# Tuning a nanobody against an Mrr domain protein

The target is a bacterial protein containing a type IV restriction endonuclease Mrr domain.

Target sequence: MSSATSNAFELVKLIQRKAPEYLDLLTASTEVEFLVAFDSLLARAVNHLEKNARNLSGLGEEGLTAVLVGVLSMPGLSVTQETNSNGHVDVTVEADHCNPPRIVLGEAKIYSGPAYHIKGMTQLIGRYTTGREGRGLLIVYVQNENISGLTKSLRTRLDTILPLQQSGPTCDCSLKWSFTSRHKHSCGDEVEAVHVMCNLYIG

Starting nanobody: QVQLQESGGGLVQAGGSLRLSCAASGNVYSTYLMGWYRQAPGKEREFVAGILRRFTFYADSVKGRFTISRDNAKNTVYLQMNSLKPEDTAVYYCAALNVRTLELYWGQGTQVTVSS

A model of the two together, with the target as the first chain:
Amino acid sequence: MSSATSNAFELVKLIQRKAPEYLDLLTASTEVEFLVAFDSLLARAVNHLEKNARNLSGLGEEGLTAVLVGVLSMPGLSVTQETNSNGHVDVTVEADHCNPPRIVLGEAKIYSGPAYHIKGMTQLIGRYTTGREGRGLLIVYVQNENISGLTKSLRTRLDTILPLQQSGPTCDCSLKWSFTSRHKHSCGDEVEAVHVMCNLYIG
Amino acid sequence: QVQLQESGGGLVQAGGSLRLSCAASGNVYSTYLMGWYRQAPGKEREFVAGILRRFTFYADSVKGRFTISRDNAKNTVYLQMNSLKPEDTAVYYCAALNVRTLELYWGQGTQVTVSS
Repeated sequence: MSSATSNAFELVKLIQRKAPEYLDLLTASTEVEFLVAFDSLLARAVNHLEKNARNLSGLGEEGLTAVLVGVLSMPGLSVTQETNSNGHVDVTVEADHCNPPRIVLGEAKIYSGPAYHIKGMTQLIGRYTTGREGRGLLIVYVQNENISGLTKSLRTRLDTILPLQQSGPTCDCSLKWSFTSRHKHSCGDEVEAVHVMCNLYIG
Repeated sequence: QVQLQESGGGLVQAGGSLRLSCAASGNVYSTYLMGWYRQAPGKEREFVAGILRRFTFYADSVKGRFTISRDNAKNTVYLQMNSLKPEDTAVYYCAALNVRTLELYWGQGTQVTVSS
């Protein structure tokens, strides 16, 4: 075994101890493996923001998203942010080491009621072009108290009106308060939006 | 740990301009959201402006009047305040938010007073 091989093995063991989800991301060979690894990273990033909500006070949609992008950015995972002329914030996550590259689309909003939320869904769903895009995230910063109640009311509304060709009720996901919705797309398949509910209430 | 030193505060007439500076003790370009907060008497400290990499952010109350910028060679962040109003009177604090740890560091503050 060469010295270079031994040093690489020790580096991998260090990464496995310190950031096992990073190895999962780098070694993902399917879209499913990538999304599982990415969901784990996203959950940790959301929890990290929530634990530090006081330090994020006042930043607005663009500032909060710049921080989230910074937390999510790691070698092998390119996370970029754009603010368009209407002020809404686009996020693009790309794993360049994958063949084909894996892409996650995002929109970010400060929660301001169901109508504004649906506007965010419209913006996110409009970013799906051919339907080959992996997953869409609607990242929602909740600065109001009672995120649990707000989320329940929001889901009841979405399950009732089924906006944007929503296919049935919203579903639970592993991240607390967060949920998914599925929508018919012109490609003939359904696309999935993950509504990432981030609790930034500081009381 | 980052240390922050503000300068440039003072007294200015309404409609006037003032430029605040914040010197940081280390490289803050990619790892810190640098910003300005302000606190008027009897009010809570509020966000004014921030800069992270190429992105800038402003509170609605200062958009179009204030500009945040930086000189990376000097590790210094600036707040150019134009068209000042009496309601801009406050102690202005430089802040550095580490985007990975989310720890927030503060300067000592500098007084800005806008007279009618």

The site spans two helical stretches of the target, H48 to L56 and E62 to V71, with adjoining loops and Q81 on a strand. Numbering is sequential along each chain rather than by an antibody scheme. Every structure and effect here is computed, and none has been confirmed by experiment. Each variant is compared with the working design, the best so far.

## Contacts around target N52 and G63

Q: Binder L102, in CDR3, rests against target H48, L49 and N52, and its backbone hydrogen-bonds to N55. What does L102I do?

A: Predicted affinity decreases, and the binder cannot be placed reliably. Isoleucine branches closer to the backbone, which may suit this spot poorly.

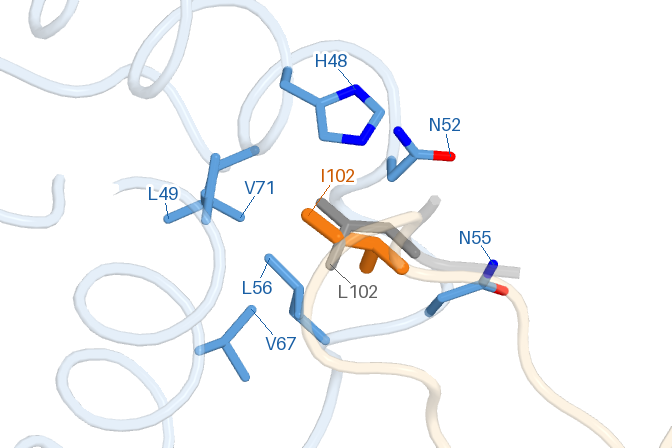
L102I beside target H48, L49, N52 and N55, with the old side chain gray, the new one orange and target residues blue. The close-ups each come from a single predicted structure, whose polar contacts are dashed; the text counts only contacts that most of the models share.

Q: Binder L33, in CDR1, contacts target L59, while F57, in CDR2, lies across target E62, G63 and A66. How does L33I/F57I fare?

A: It is predicted to bind far worse, with an uncertain pose. Losing a flat ring over glycine could matter, but the two mutations cannot be judged separately.

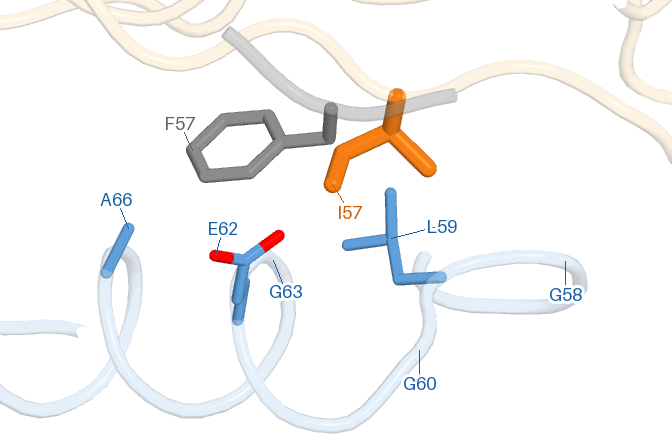
F57I near target L59, E62, G63 and A66.

Q: What about F57Y alone, which adds a hydroxyl to the binder ring covering target E62, G63 and A66?

A: The calculation strongly disfavors it and gives no dependable pose. The hydroxyl may lack room or a polar partner.

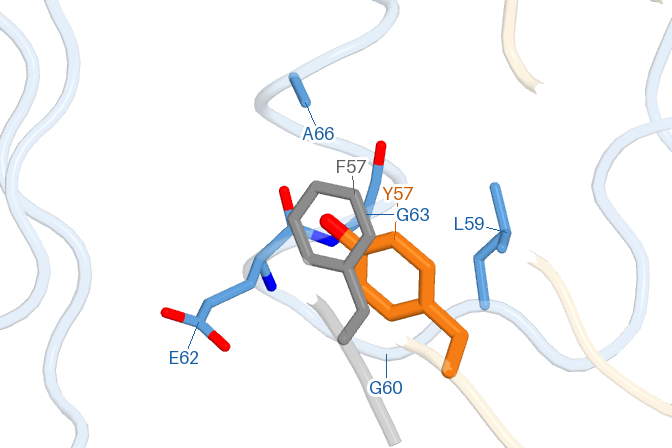
F57Y near target E62, G63 and A66.

## The loops facing target A66 to V71

Q: In CDR2, binder L52 contacts target A66, and R54 only grazes target Q81. What follows from L52Y/R54Y?

A: Predicted affinity increases, and this becomes the working design. Y52 lies against target G70, Y54 makes no lasting contact, and binder L33 leaves target L59. Glycine exposes a patch of helix that a ring can cover, so Y52 is the likelier contributor, though this pair does not isolate it.

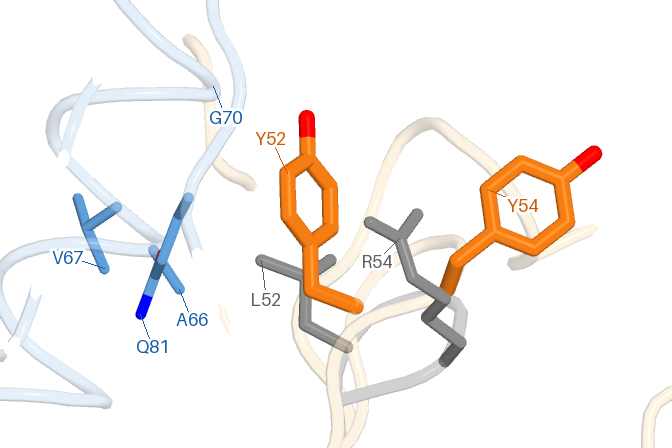
L52Y/R54Y with target A66, V67, G70 and Q81.

Q: Binder V99, in CDR3, just brushes target V71. What is the effect of V99L?

A: It is expected to enhance affinity and is carried forward. L99 settles against target V67 and G70, and binder L97 now also meets V67. The longer side chain probably reaches nonpolar surface that valine leaves uncovered.

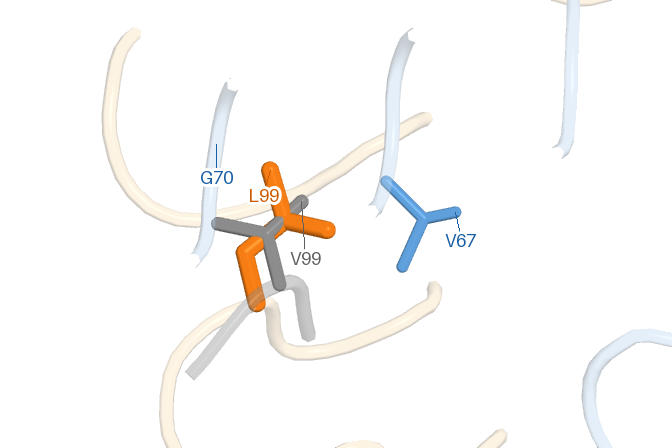
V99L beside target V67 and G70.

Q: Binder Y52 covers target G70. What happens with Y52D?

A: The variant is predicted to bind worse. D52 only skims target A66, suggesting that a short, charged side chain cannot replace the ring on this nonpolar patch.

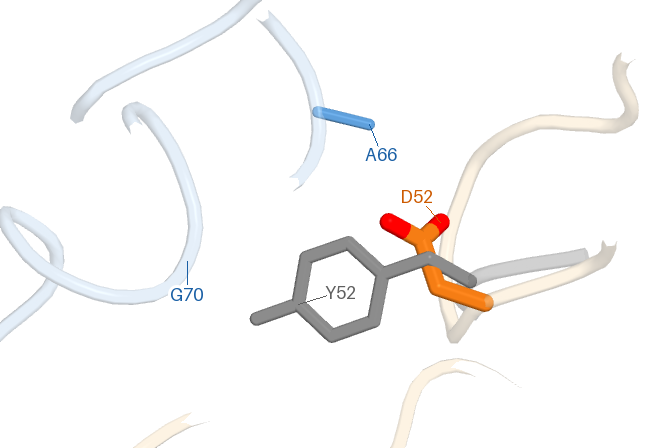
Y52D near target A66 and G70.

Q: Binder L99 sits on target V67 and G70, and T101 lightly touches target H48 and N52. How does L99Y/T101I compare?

A: Predicted affinity decreases sharply, and no reliable pose emerges. Tyrosine may be too bulky here, but T101I could equally be responsible.

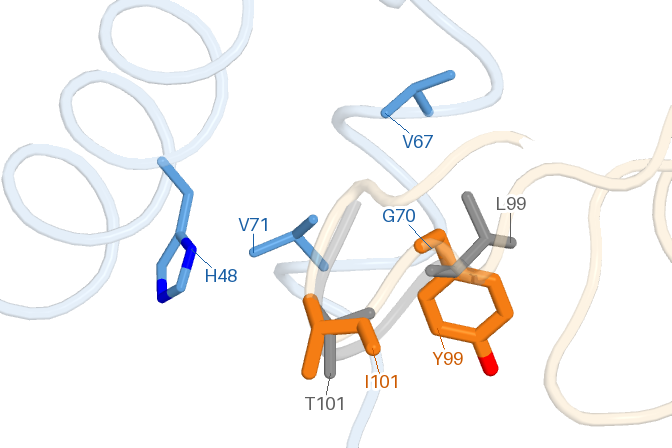
L99Y/T101I with target H48, V67, G70 and V71.

Q: Binder F55, in CDR2, leans on target Q81. What does F55I bring?

A: It is predicted to bind far better and joins the working design. I55 keeps the Q81 contact and adds target A66. A compact, branched side chain may fit between helix and strand more snugly than a ring.

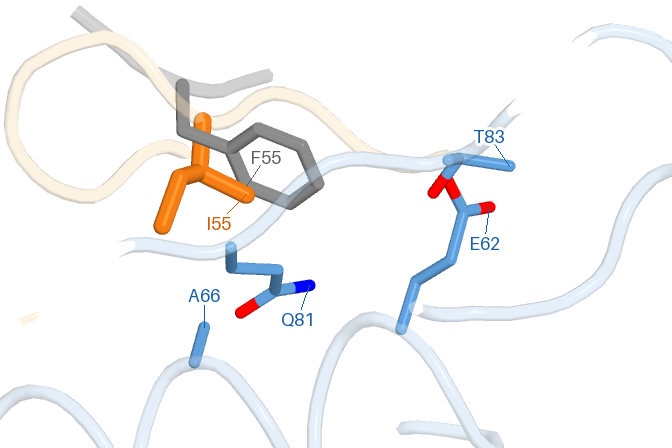
F55I among target E62, A66, Q81 and T83.

## Binder positions 102, 54 and 33

Q: Binder L102 still nestles against target H48, L49 and N52. What does the small, polar substitution L102S do?

A: It is predicted to be very harmful, leaving the binder's placement in doubt. Serine presumably gives up most of leucine's nonpolar packing.

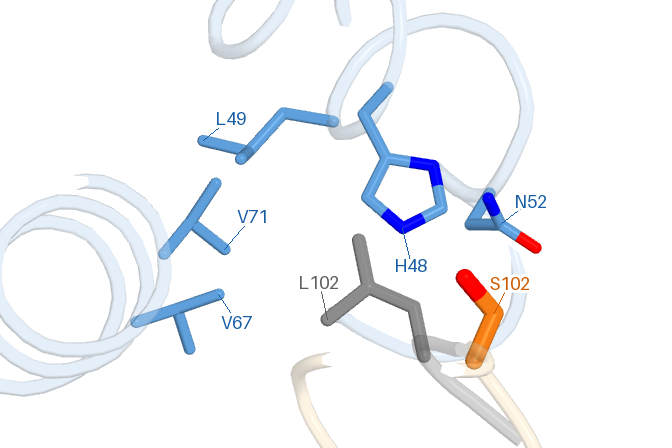
L102S laid onto the earlier design's pose, near target H48, L49 and N52.

Q: Binder Y54 has no persistent partner, while L102 contacts target H48, L49 and N52. What comes of enlarging both with Y54W/L102F?

A: The calculation heavily disfavors the pair. W54 finds no stable contact, while F102 adds target L56, V67 and V71. However, binder L97 loses target V67, and binder R100 loses its backbone hydrogen bond to target H48. The ring may displace its CDR3 neighbors, although a role for W54 cannot be excluded.

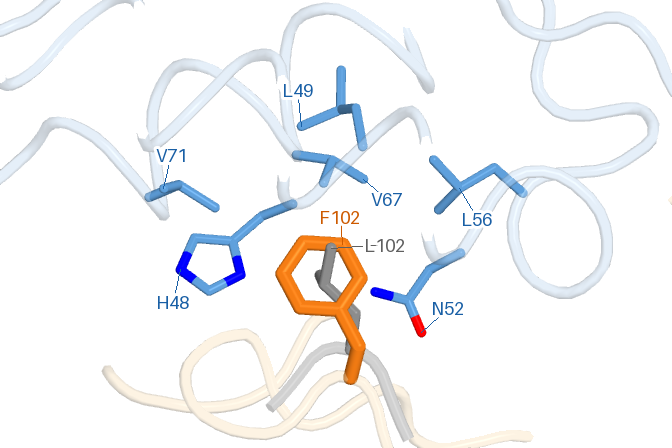
L102F among target H48, L49, N52, L56, V67 and V71.

Q: Binder L33 now rests on target A66. How does L33F fare?

A: It is expected to reduce affinity greatly, and the pose becomes uncertain. A rigid ring may crowd the space against the helix.

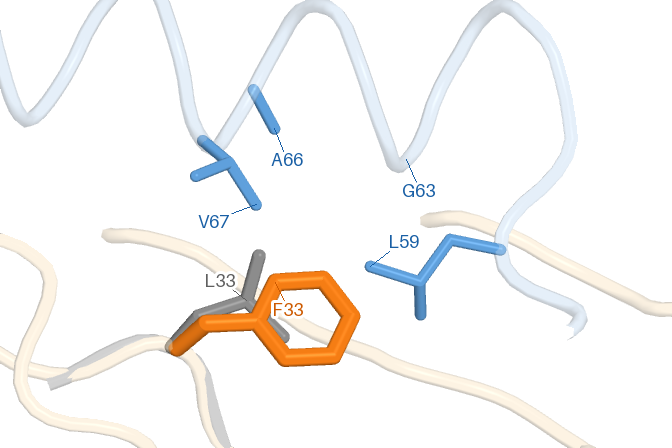
L33F laid onto the earlier design's pose, near target L59, G63, A66 and V67.

Q: Binder Y54 makes no sustained contact with the target. What does Y54S change?

A: It is predicted to be harmless, with no clear gain, so Y54 stays. Serine also lacks a steady partner, suggesting that this position contributes little directly.

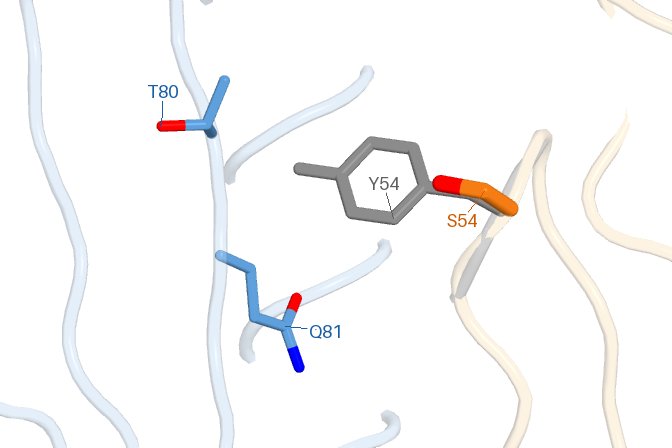
Y54S near target T80 and Q81.

Q: What if L102M puts a flexible side chain where the binder's leucine meets target H48, L49 and N52?

A: Predicted affinity decreases. M102 reaches target L56 and V67 but lets go of L49, and binder L97 again loses target V67. Alongside the other replacements here, this suggests that leucine's particular shape matters more than extra reach.

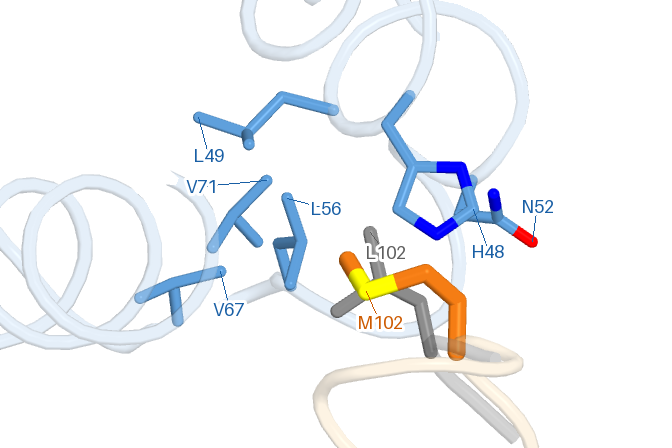
L102M among target H48, L49, N52, L56 and V67.

## CDR2 and the rim of the interface

Q: Binder Y52 now spans target A66 and G70, and T56 glances off target E62. What is the result of Y52F/T56S?

A: The pair is predicted to bind worse. F52 and S56 keep the same partners, so the contacts do not explain the drop. Either the lost hydroxyl or the lost methyl could matter.

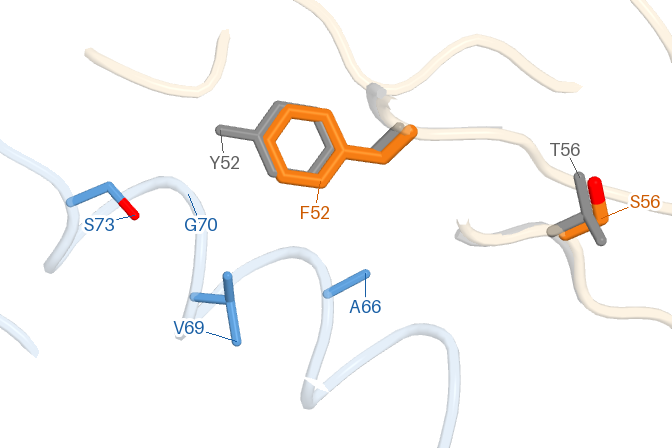
Y52F/T56S with target A66, V69, G70 and S73.

Q: Binder Y54 has no regular partner, and E103, in CDR3, is only marginally in contact with target N55. What does Y54H/E103N do?

A: Predicted affinity is about unchanged, and the working design stands. H54 remains unengaged and N103 still grazes N55, while binder L99 slips off target G70. Both mutated positions appear peripheral.

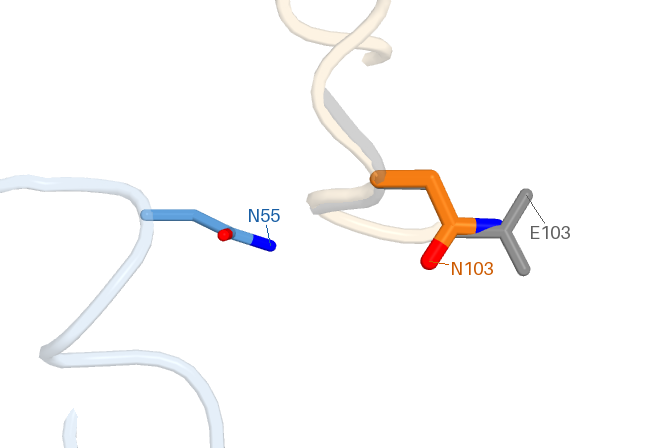
E103N beside target N55.

## What this target wants

The best design carries L52Y/R54Y/F55I/V99L. It is predicted to bind far better than the starting nanobody, with a confidently modelled interface.

Final nanobody: QVQLQESGGGLVQAGGSLRLSCAASGNVYSTYLMGWYRQAPGKEREFVAGIYRYITFYADSVKGRFTISRDNAKNTVYLQMNSLKPEDTAVYYCAALNLRTLELYWGQGTQVTVSS

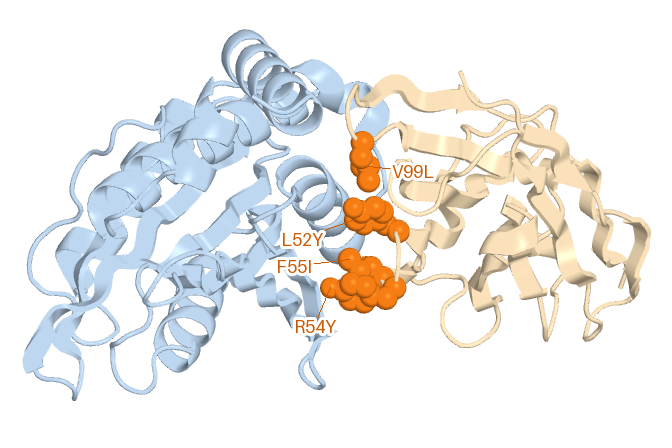
The final complex, with the target pale blue, the binder pale orange and side chains that differ from the start as orange spheres.

The predictions favor closely fitted, largely nonpolar coverage of the target's helices. On the binder, that means tyrosine at 52 over target A66 and G70, isoleucine at 55 between A66 and Q81, and leucine at 99 against V67 and G70. They also favor keeping binder L33 on target A66, F57 over E62 and G63, and L102 against H48, L49 and N52. Binder F47, L97 and L104, never varied, complete the packing, and the backbone of binder R100 and L102 hydrogen-bonds to target H48 and N55.

Binder position 54, and probably 103, appears tolerant. The calculations argue against aspartate at 52, a ring at 33, a hydroxyl on the ring at 57, and every tested replacement of L102, even those that touch more of the target.